# A minibinder against orotate phosphoribosyltransferase

The starting design was a 64-residue minibinder with two helices and a long tail, set against orotate phosphoribosyltransferase from Candidatus Hydrogenedentes. Nothing here was measured: the structures and the outcomes are all predictions.

Target sequence: MTPEEVSQTFKDTGALLEGHFIYASGRHGRQFLQAARVLQYPEYTERLCRAMAAHFCNARVDLVVGPATGGIVLAYETARHLKCRAAFTEKDGNGGMAMKRGFALKRGERALVVEDVTTTGGSVVKTIDHLRARGAEVVGVSVLIDRSGGNVGFDCPYKPLALLNMESWPPDALPQDLRDMPPIDPDDIVL

Starting binder: SREEQKKELKRAFKVRYDAFMEYFKEHPGDEAALKAYEAFVKDHKNRYKEFTFYDDDDYVPVYN

Co-folded model of the target and the binder:
Amino acid sequence: MTPEEVSQTFKDTGALLEGHFIYASGRHGRQFLQAARVLQYPEYTERLCRAMAAHFCNARVDLVVGPATGGIVLAYETARHLKCRAAFTEKDGNGGMAMKRGFALKRGERALVVEDVTTTGGSVVKTIDHLRARGAEVVGVSVLIDRSGGNVGFDCPYKPLALLNMESWPPDALPQDLRDMPPIDPDDIVL
Amino acid sequence: SREEQKKELKRAFKVRYDAFMEYFKEHPGDEAALKAYEAFVKDHKNRYKEFTFYDDDDYVPVYN
């Protein structure tokens, strides 16, 4: 899948909307992004995860791991394409991420980390740290959308399927097109 | 009802939001007003989170 095809899939499912949106910061933007909306559709999820798996098909991946909650489904489906196990990390109560469900992990196993959207990469870094602390080799990271503006990197191969630069403006300096349209609630848009 | 409470929250937000936006037409760069606006948006989002299951929703629902 090309980055354009990934973006179009997000648009077709309502996971990426264009319009006038108010963010929690109070800033305004042209785009709404909610990756969970694409994951409702197993056929799209399968195609996206096949594309992520393709970047690592020769890396001898033993385990695909995703931080909860956004990474759980992606880890399962990507592991299915790579014919290996899946697991997930979750918040450990101490500011980190851990595998807490009794998932098997042997020293020397090769892990791929997957996520739906990276903003800062914090959950991915914490997941990497946990896996390395347990003796795994982290062979890479793949995500559906990187929205960091190029400000995210990892200490391993990194393969985002698409990049998204989400511009924003303060309320007193909006571009003219946003000034001319009312903001919308993304939950009110019917597809 | 819960659905009525959600609608009232969005309607109240829109009233004050429109007042802020009208003010900013005449007073761009007013830092005190921008800080008041930011606090107002944050308070609305905090009150509105009772009506959602998603902690990482960065968007503010408004009455349209």

The helices lay across the target's strands around Ile22 and His28 and its loop at Pro171 and Asp172. Binder Lys10 reached the target's Asp185 and Asp188, while the tail paired its backbone with the target's Ile22 and Ala24. Each mutant was made from the working design, the best so far, and compared with it.

## The tail and the first helix

The first mutant combined Ala12→Glu and Tyr54→Trp, at positions with no steady target contact. It came out ahead in the prediction and became the working design. Trp54 packed against the target's Gln34 and hydrogen-bonded to its Asp187. Glu12 still touched nothing, so the larger ring was the likelier contributor, though neither edit was tried alone.

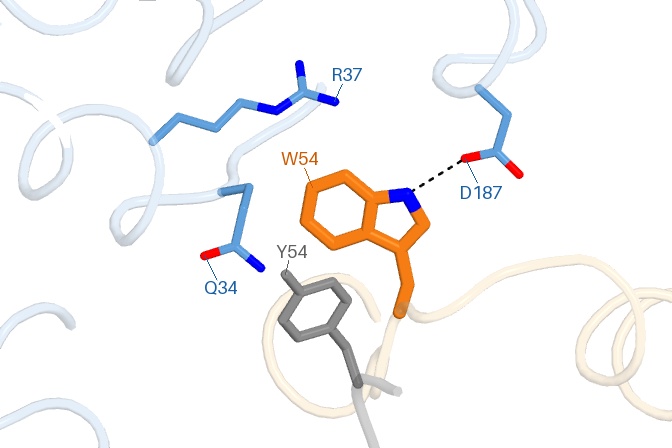
Tyr54→Trp with target Gln34, Arg37 and Asp187; close-ups show the old side chain in gray, the new in orange and target residues in blue. Each close-up shows one of several predicted models, with close polar atoms joined by dashes; some don't hold up in repeat predictions, and the text doesn't count them.

Next came Phe24→Tyr, at a ring resting on the target's Pro171 and Asp172, and Asp58→Glu, at a tail residue grazing its Arg147. The pair underperformed badly in silico. The model could not place the binder reliably, leaving no contacts to explain why such conservative edits cost so much.

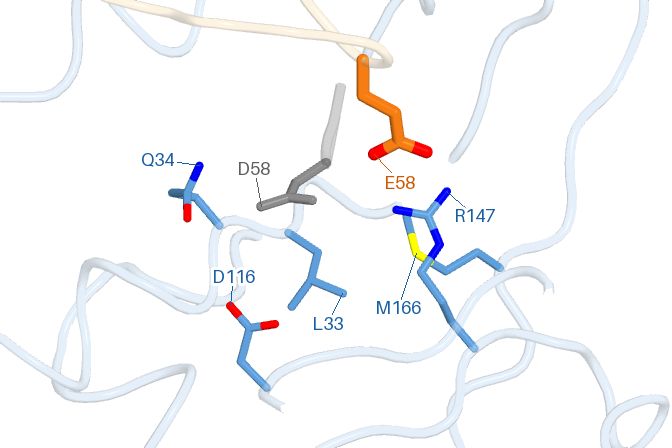
Asp58→Glu with target Leu33, Gln34, Asp116, Arg147 and Met166.

Lys6→Asn, Met21→Trp, Lys42→Val and Tyr63→Ser came together. Met21 had packed against the target's His28, Pro171 and Leu174, Lys42 had brushed its Ala24, and the others had no lasting contact. This mutant was far less likely to bind, by the model. No convincing complex formed; tryptophan may have been too bulky for the methionine's place.

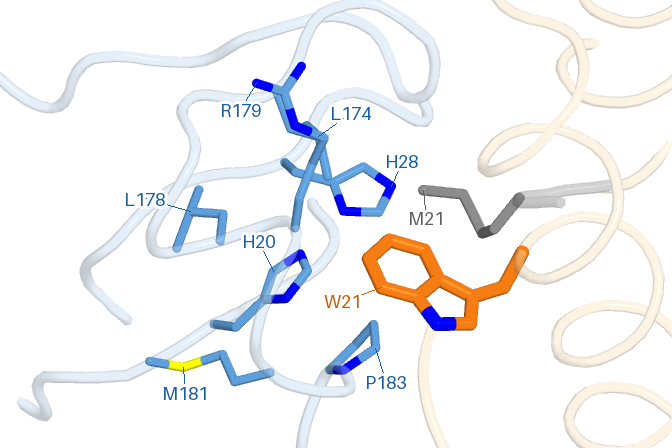
Met21→Trp with target His20, His28, Leu174, Pro183 and neighbors.

## The acidic patch and the strand beside it

Lys10→Met removed the charge that paired with the target's Asp185 and Asp188, and Tyr59→Arg replaced a ring lying on its Phe32 and Leu33. The mutant was predicted to bind worse. The binder shifted, with Met10 only skimming target Asp185 and Arg59 pairing with target Asp116. The new salt bridge apparently did not repay the lost charge pairing and aromatic packing.

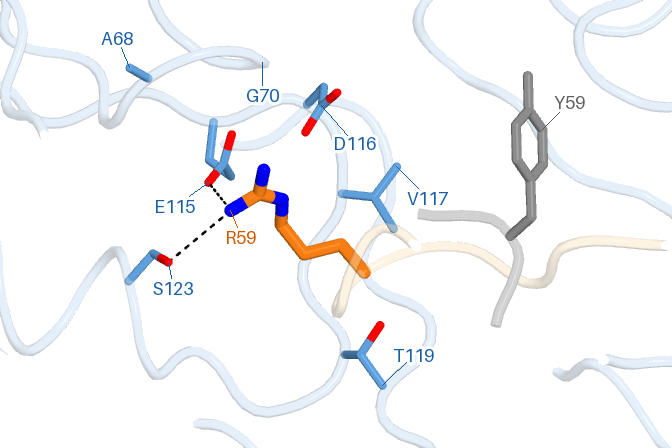
Tyr59→Arg with target Glu115, Asp116, Val117, Thr119 and neighbors.

Lys10→Arg revisited those salt bridges, alongside Pro61→Asp at a tail position without a steady partner. The edits were predicted to be harmless but no real gain, so the working design stayed. Arg10 held both aspartates, Asp61 grazed the target's Tyr23, and binder Lys6 picked up target Asp187. Either positive side chain seemed to suit this acidic patch.

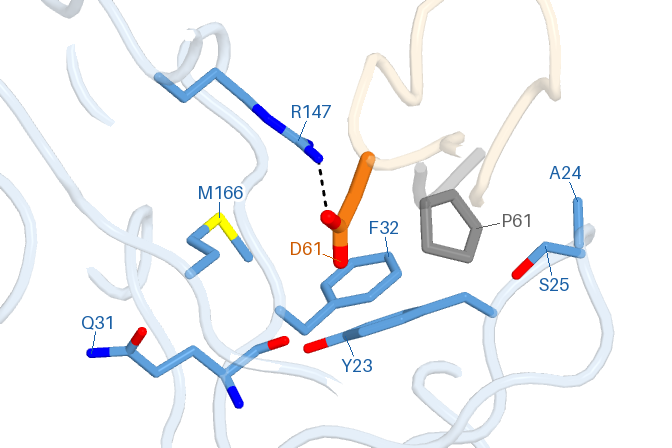
Pro61→Asp with target Tyr23, Phe32, Arg147 and neighbors.

Lys10→Arg appeared again with Tyr17→Phe, Phe24→Tyr and Val41→Ile. Besides Lys10's salt bridges, the old residues supplied packing: Tyr17 on the target's Ile22, His28 and Pro183, Phe24 on its Pro171 and Asp172, and Val41 on its Gly26. The combination came out behind in the prediction. Every replacement kept its partners, but binder Phe13 lost target Ile22 while Val62 gained target Asp185, hinting at a subtly altered fit. Tyr24 was evidently compatible with docking, so it probably did not explain the earlier loss of placement by itself.

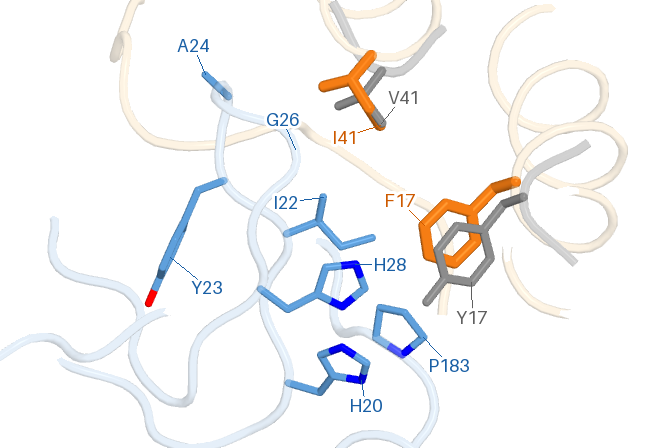
Tyr17→Phe and Val41→Ile with target Ile22, Gly26, His28, Pro183 and neighbors.

Met21→Val shortened the side chain against the target's His28, Pro171 and Leu174, while Pro61→Leu altered the tail's unengaged proline. This mutant underperformed in silico. Leu61 found the target's Pro186, but Val21 made no steady contact, probably lacking methionine's reach.

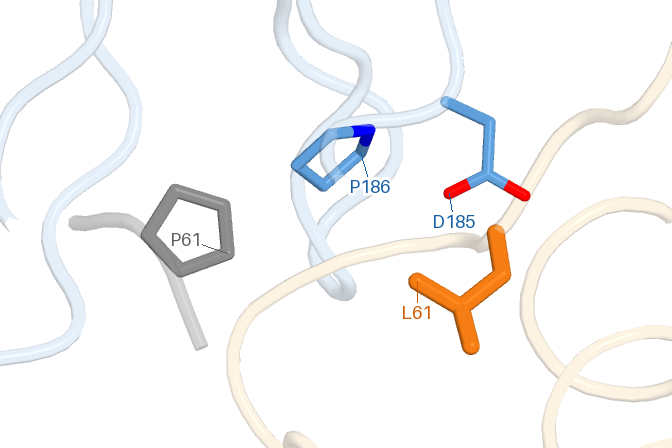
Pro61→Leu with target Asp185 and Pro186.

## The second helix and the proline loop

Ala19→Lys changed a residue with no target partner, and Tyr48→Met removed a hydrogen bond to the target's Asp187. Together they were predicted to be helpful, and both were carried forward. Neither new residue touched the target steadily, so the contacts do not explain the gain. Both side chains favor helices, which may have mattered.

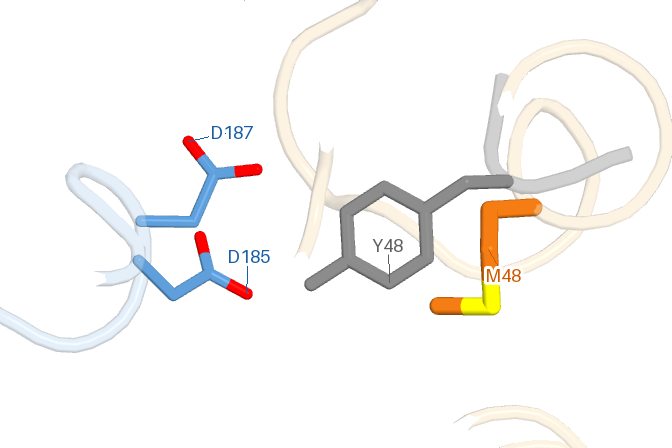
Tyr48→Met with target Asp185 and Asp187.

The next mutant carried Lys10→Gln, Phe24→Thr, Asp56→Gln and Asn64→His. Lys10 had its salt bridges and Phe24 its seat on the proline loop; Asp56 hydrogen-bonded to the target's Gln34, and Asn64 just reached its Asp188. The prediction put it far behind. The binder had no dependable placement, plausibly because a charged anchor and an aromatic one went at once.

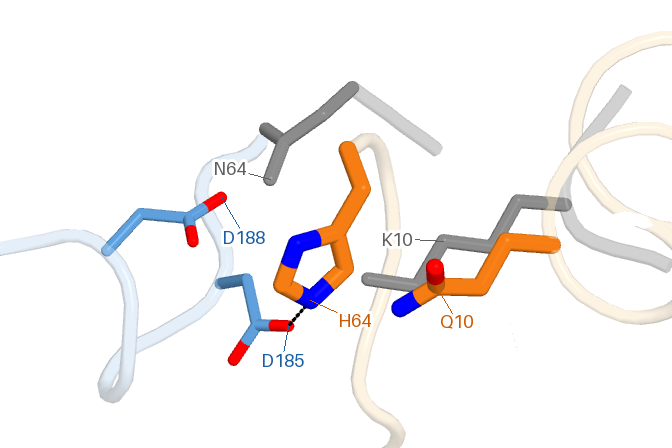
Asn64→His and Lys10→Gln with target Asp185 and Asp188.

Asp30→Glu lengthened a residue at the fringe of target Asp172. Its companion, Tyr37→Ile, replaced a ring that packed on the target's Gly26 and Pro171 and hydrogen-bonded to its His28 and Gly26 backbone. Predicted binding was much worse. No trustworthy complex emerged, and I suspect Ile37, which offers neither a flat ring nor a hydroxyl.

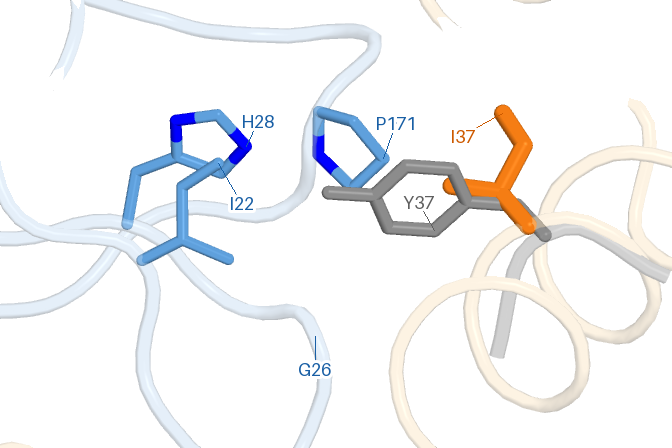
Tyr37→Ile with target Ile22, Gly26, His28 and Pro171.

Met21→Phe and Leu34→Lys both altered residues lying on the target's Pro171, with Leu34 also touching its Asp172. By the model, this mutant was less likely to bind. Phe21 packed on target Arg179 instead, and Lys34 formed a salt bridge with Asp172. Both left the proline, suggesting that covering it was worth more than the added charge pair.

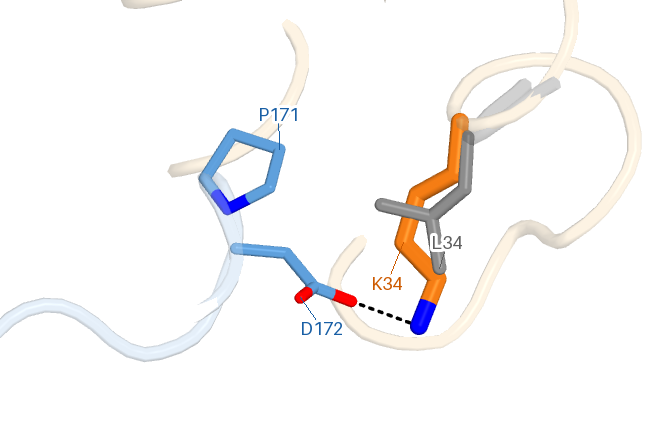
Leu34→Lys with target Pro171 and Asp172.

## Where the second helix meets the tail

Arg11→Lys, Lys45→His, Phe53→Glu and Trp54→Tyr were made together. Arg11 had no steady partner, Lys45 rested on the target's Ala24, and Phe53 and Trp54 only brushed its Asp187. The mutant outperformed the working design in silico and replaced it.

His45 stayed on Ala24, Lys11 and Glu53 made no lasting contact, and the restored Tyr54 now packed on target Phe32 and hydrogen-bonded to target Arg37. Binder Lys42, Asp57 and Val60 gained the target's Ser25, Arg147 and Ala24 backbone, respectively. The tail had apparently slid into a new register, which could explain why tyrosine now served where tryptophan had seemed preferable.

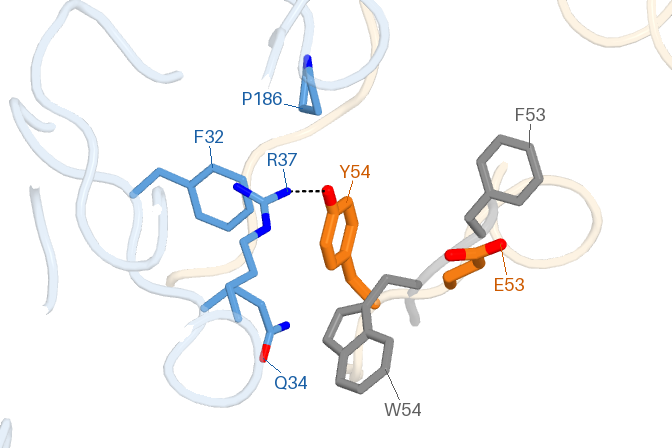
Trp54→Tyr and Phe53→Glu with target Phe32, Gln34, Arg37 and Pro186.

Ser1→Asn, at a free end, accompanied Tyr54→Asp, Val60→Ile and Asn64→Gln. Tyr54 and Val60 had the contacts just described, and Asn64 hydrogen-bonded with the target's Ile184 and Asp185. The set was predicted to be very harmful. Asn1 and Asp54 had no steady partner, Ile60 lost the backbone pairing, and Gln64 only packed on Asp185. Binder Lys42 and Tyr63 also lost contacts, suggesting that the tail had loosened.

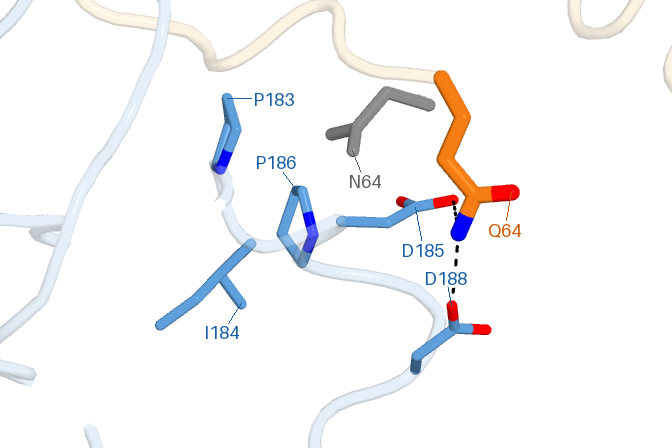
Asn64→Gln with target Pro183, Ile184, Asp185, Pro186 and Asp188.

## The helical face

Phe13→Tyr added a hydroxyl to the ring on target Ile22, and Leu34→Ile moved the branch point of the residue on target Pro171 and Asp172. The pair came out far behind in the prediction. Tyr13 hardly reached Ile22, and Ile34 kept only Asp172. The binder shifted, its tail regained the starting backbone pairing, and its Lys6 and Lys10 lost target Asp187. These hydrophobic contacts seemed to depend on exact shape.

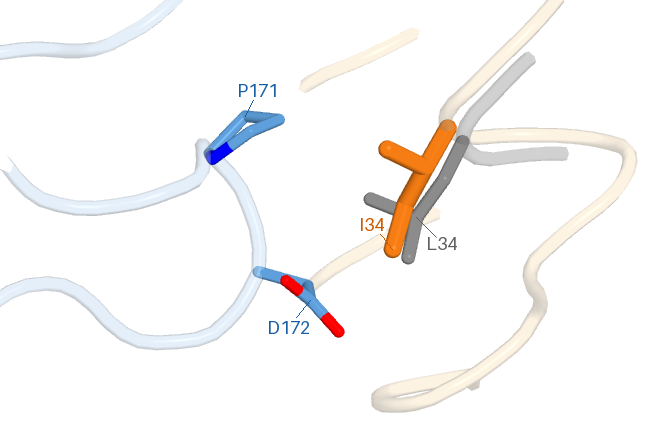
Leu34→Ile with target Pro171 and Asp172.

His45→Lys and Met48→Tyr restored starting residues, the former on target Ala24 and the latter at a position without steady contact. The reversion was predicted to bind much worse. Lys45 still packed on Ala24, and Tyr48 grazed target Asp185 and Asp187. Binder Lys6 and Lys10 lost Asp187, though Lys10 gained target Asp188, and Lys42 left target Ser25. The ring may have disturbed the acidic patch, consistent with the earlier gain when it was removed.

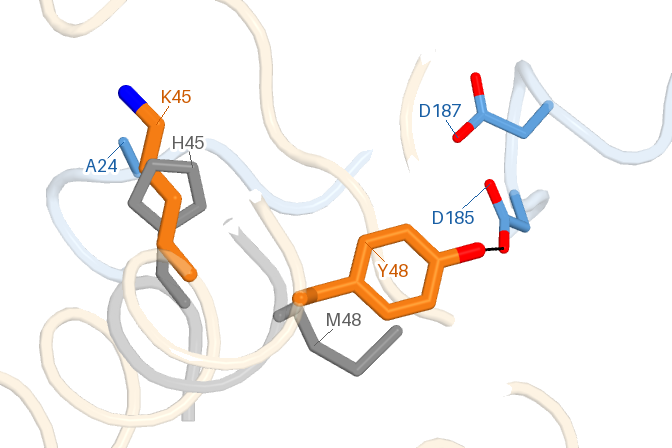
His45→Lys and Met48→Tyr with target Ala24, Asp185 and Asp187.

Phe13→Met replaced the ring on target Ile22, while Val41→Ser put a small polar group where valine met target Ala24 and Gly26. The model rated this mutant far less likely to bind. Met13 lost contact and Ser41 only skimmed the surface. The binder moved, and its Tyr17 left the target's His28 and Pro183, so the original side chains probably helped seat both helices.

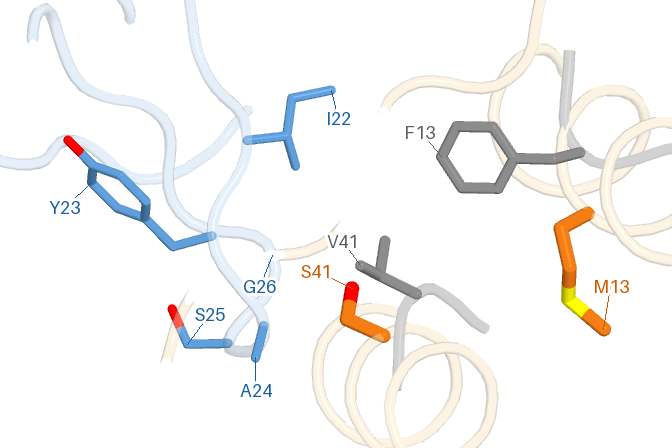
Val41→Ser and Phe13→Met with target Ile22, Tyr23, Ala24, Ser25 and Gly26.

## What this target wants

The best design carried Arg11→Lys, Ala12→Glu, Ala19→Lys, Lys45→His, Tyr48→Met and Phe53→Glu, with position 54 back at tyrosine. It far outperformed the start in silico, with a confidently modelled interface.

Final binder: SREEQKKELKKEFKVRYDKFMEYFKEHPGDEAALKAYEAFVKDHHNRMKEFTEYDDDDYVPVYN

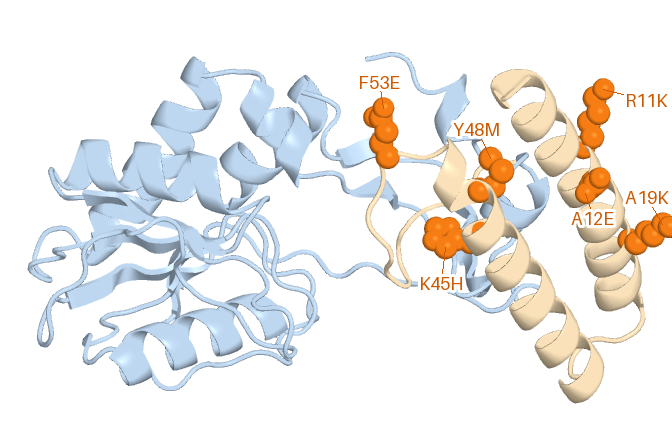
The final complex, with the target in pale blue, the binder in pale orange and side chains differing from the start as orange spheres.

Because edits always came in groups, individual preferences remain inferences. The predictions favor a closely fitted hydrophobic face: binder Phe13 and Tyr17 on target Ile22, Met21, Phe24 and Leu34 on target Pro171, and Val41 on target Ala24 and Gly26. Binder Tyr37 adds both a ring and hydrogen bonding at the target's Gly26 and His28.

They also favor positive charge at binder positions 6 and 10, facing target Asp185 and Asp187, and the pairing of His45 with Met48. The tail does best with Tyr54 against target Phe32 and Arg37, Asp57 at target Arg147, the Val60 and Val62 backbones along target Ala24 and Ile22, and Asn64 at target Ile184 and Asp185.

The predictions discourage neutralizing position 10, stripping the rings from 13, 37 or 54, reshaping 21 or 34, and trading established packing for a new salt bridge.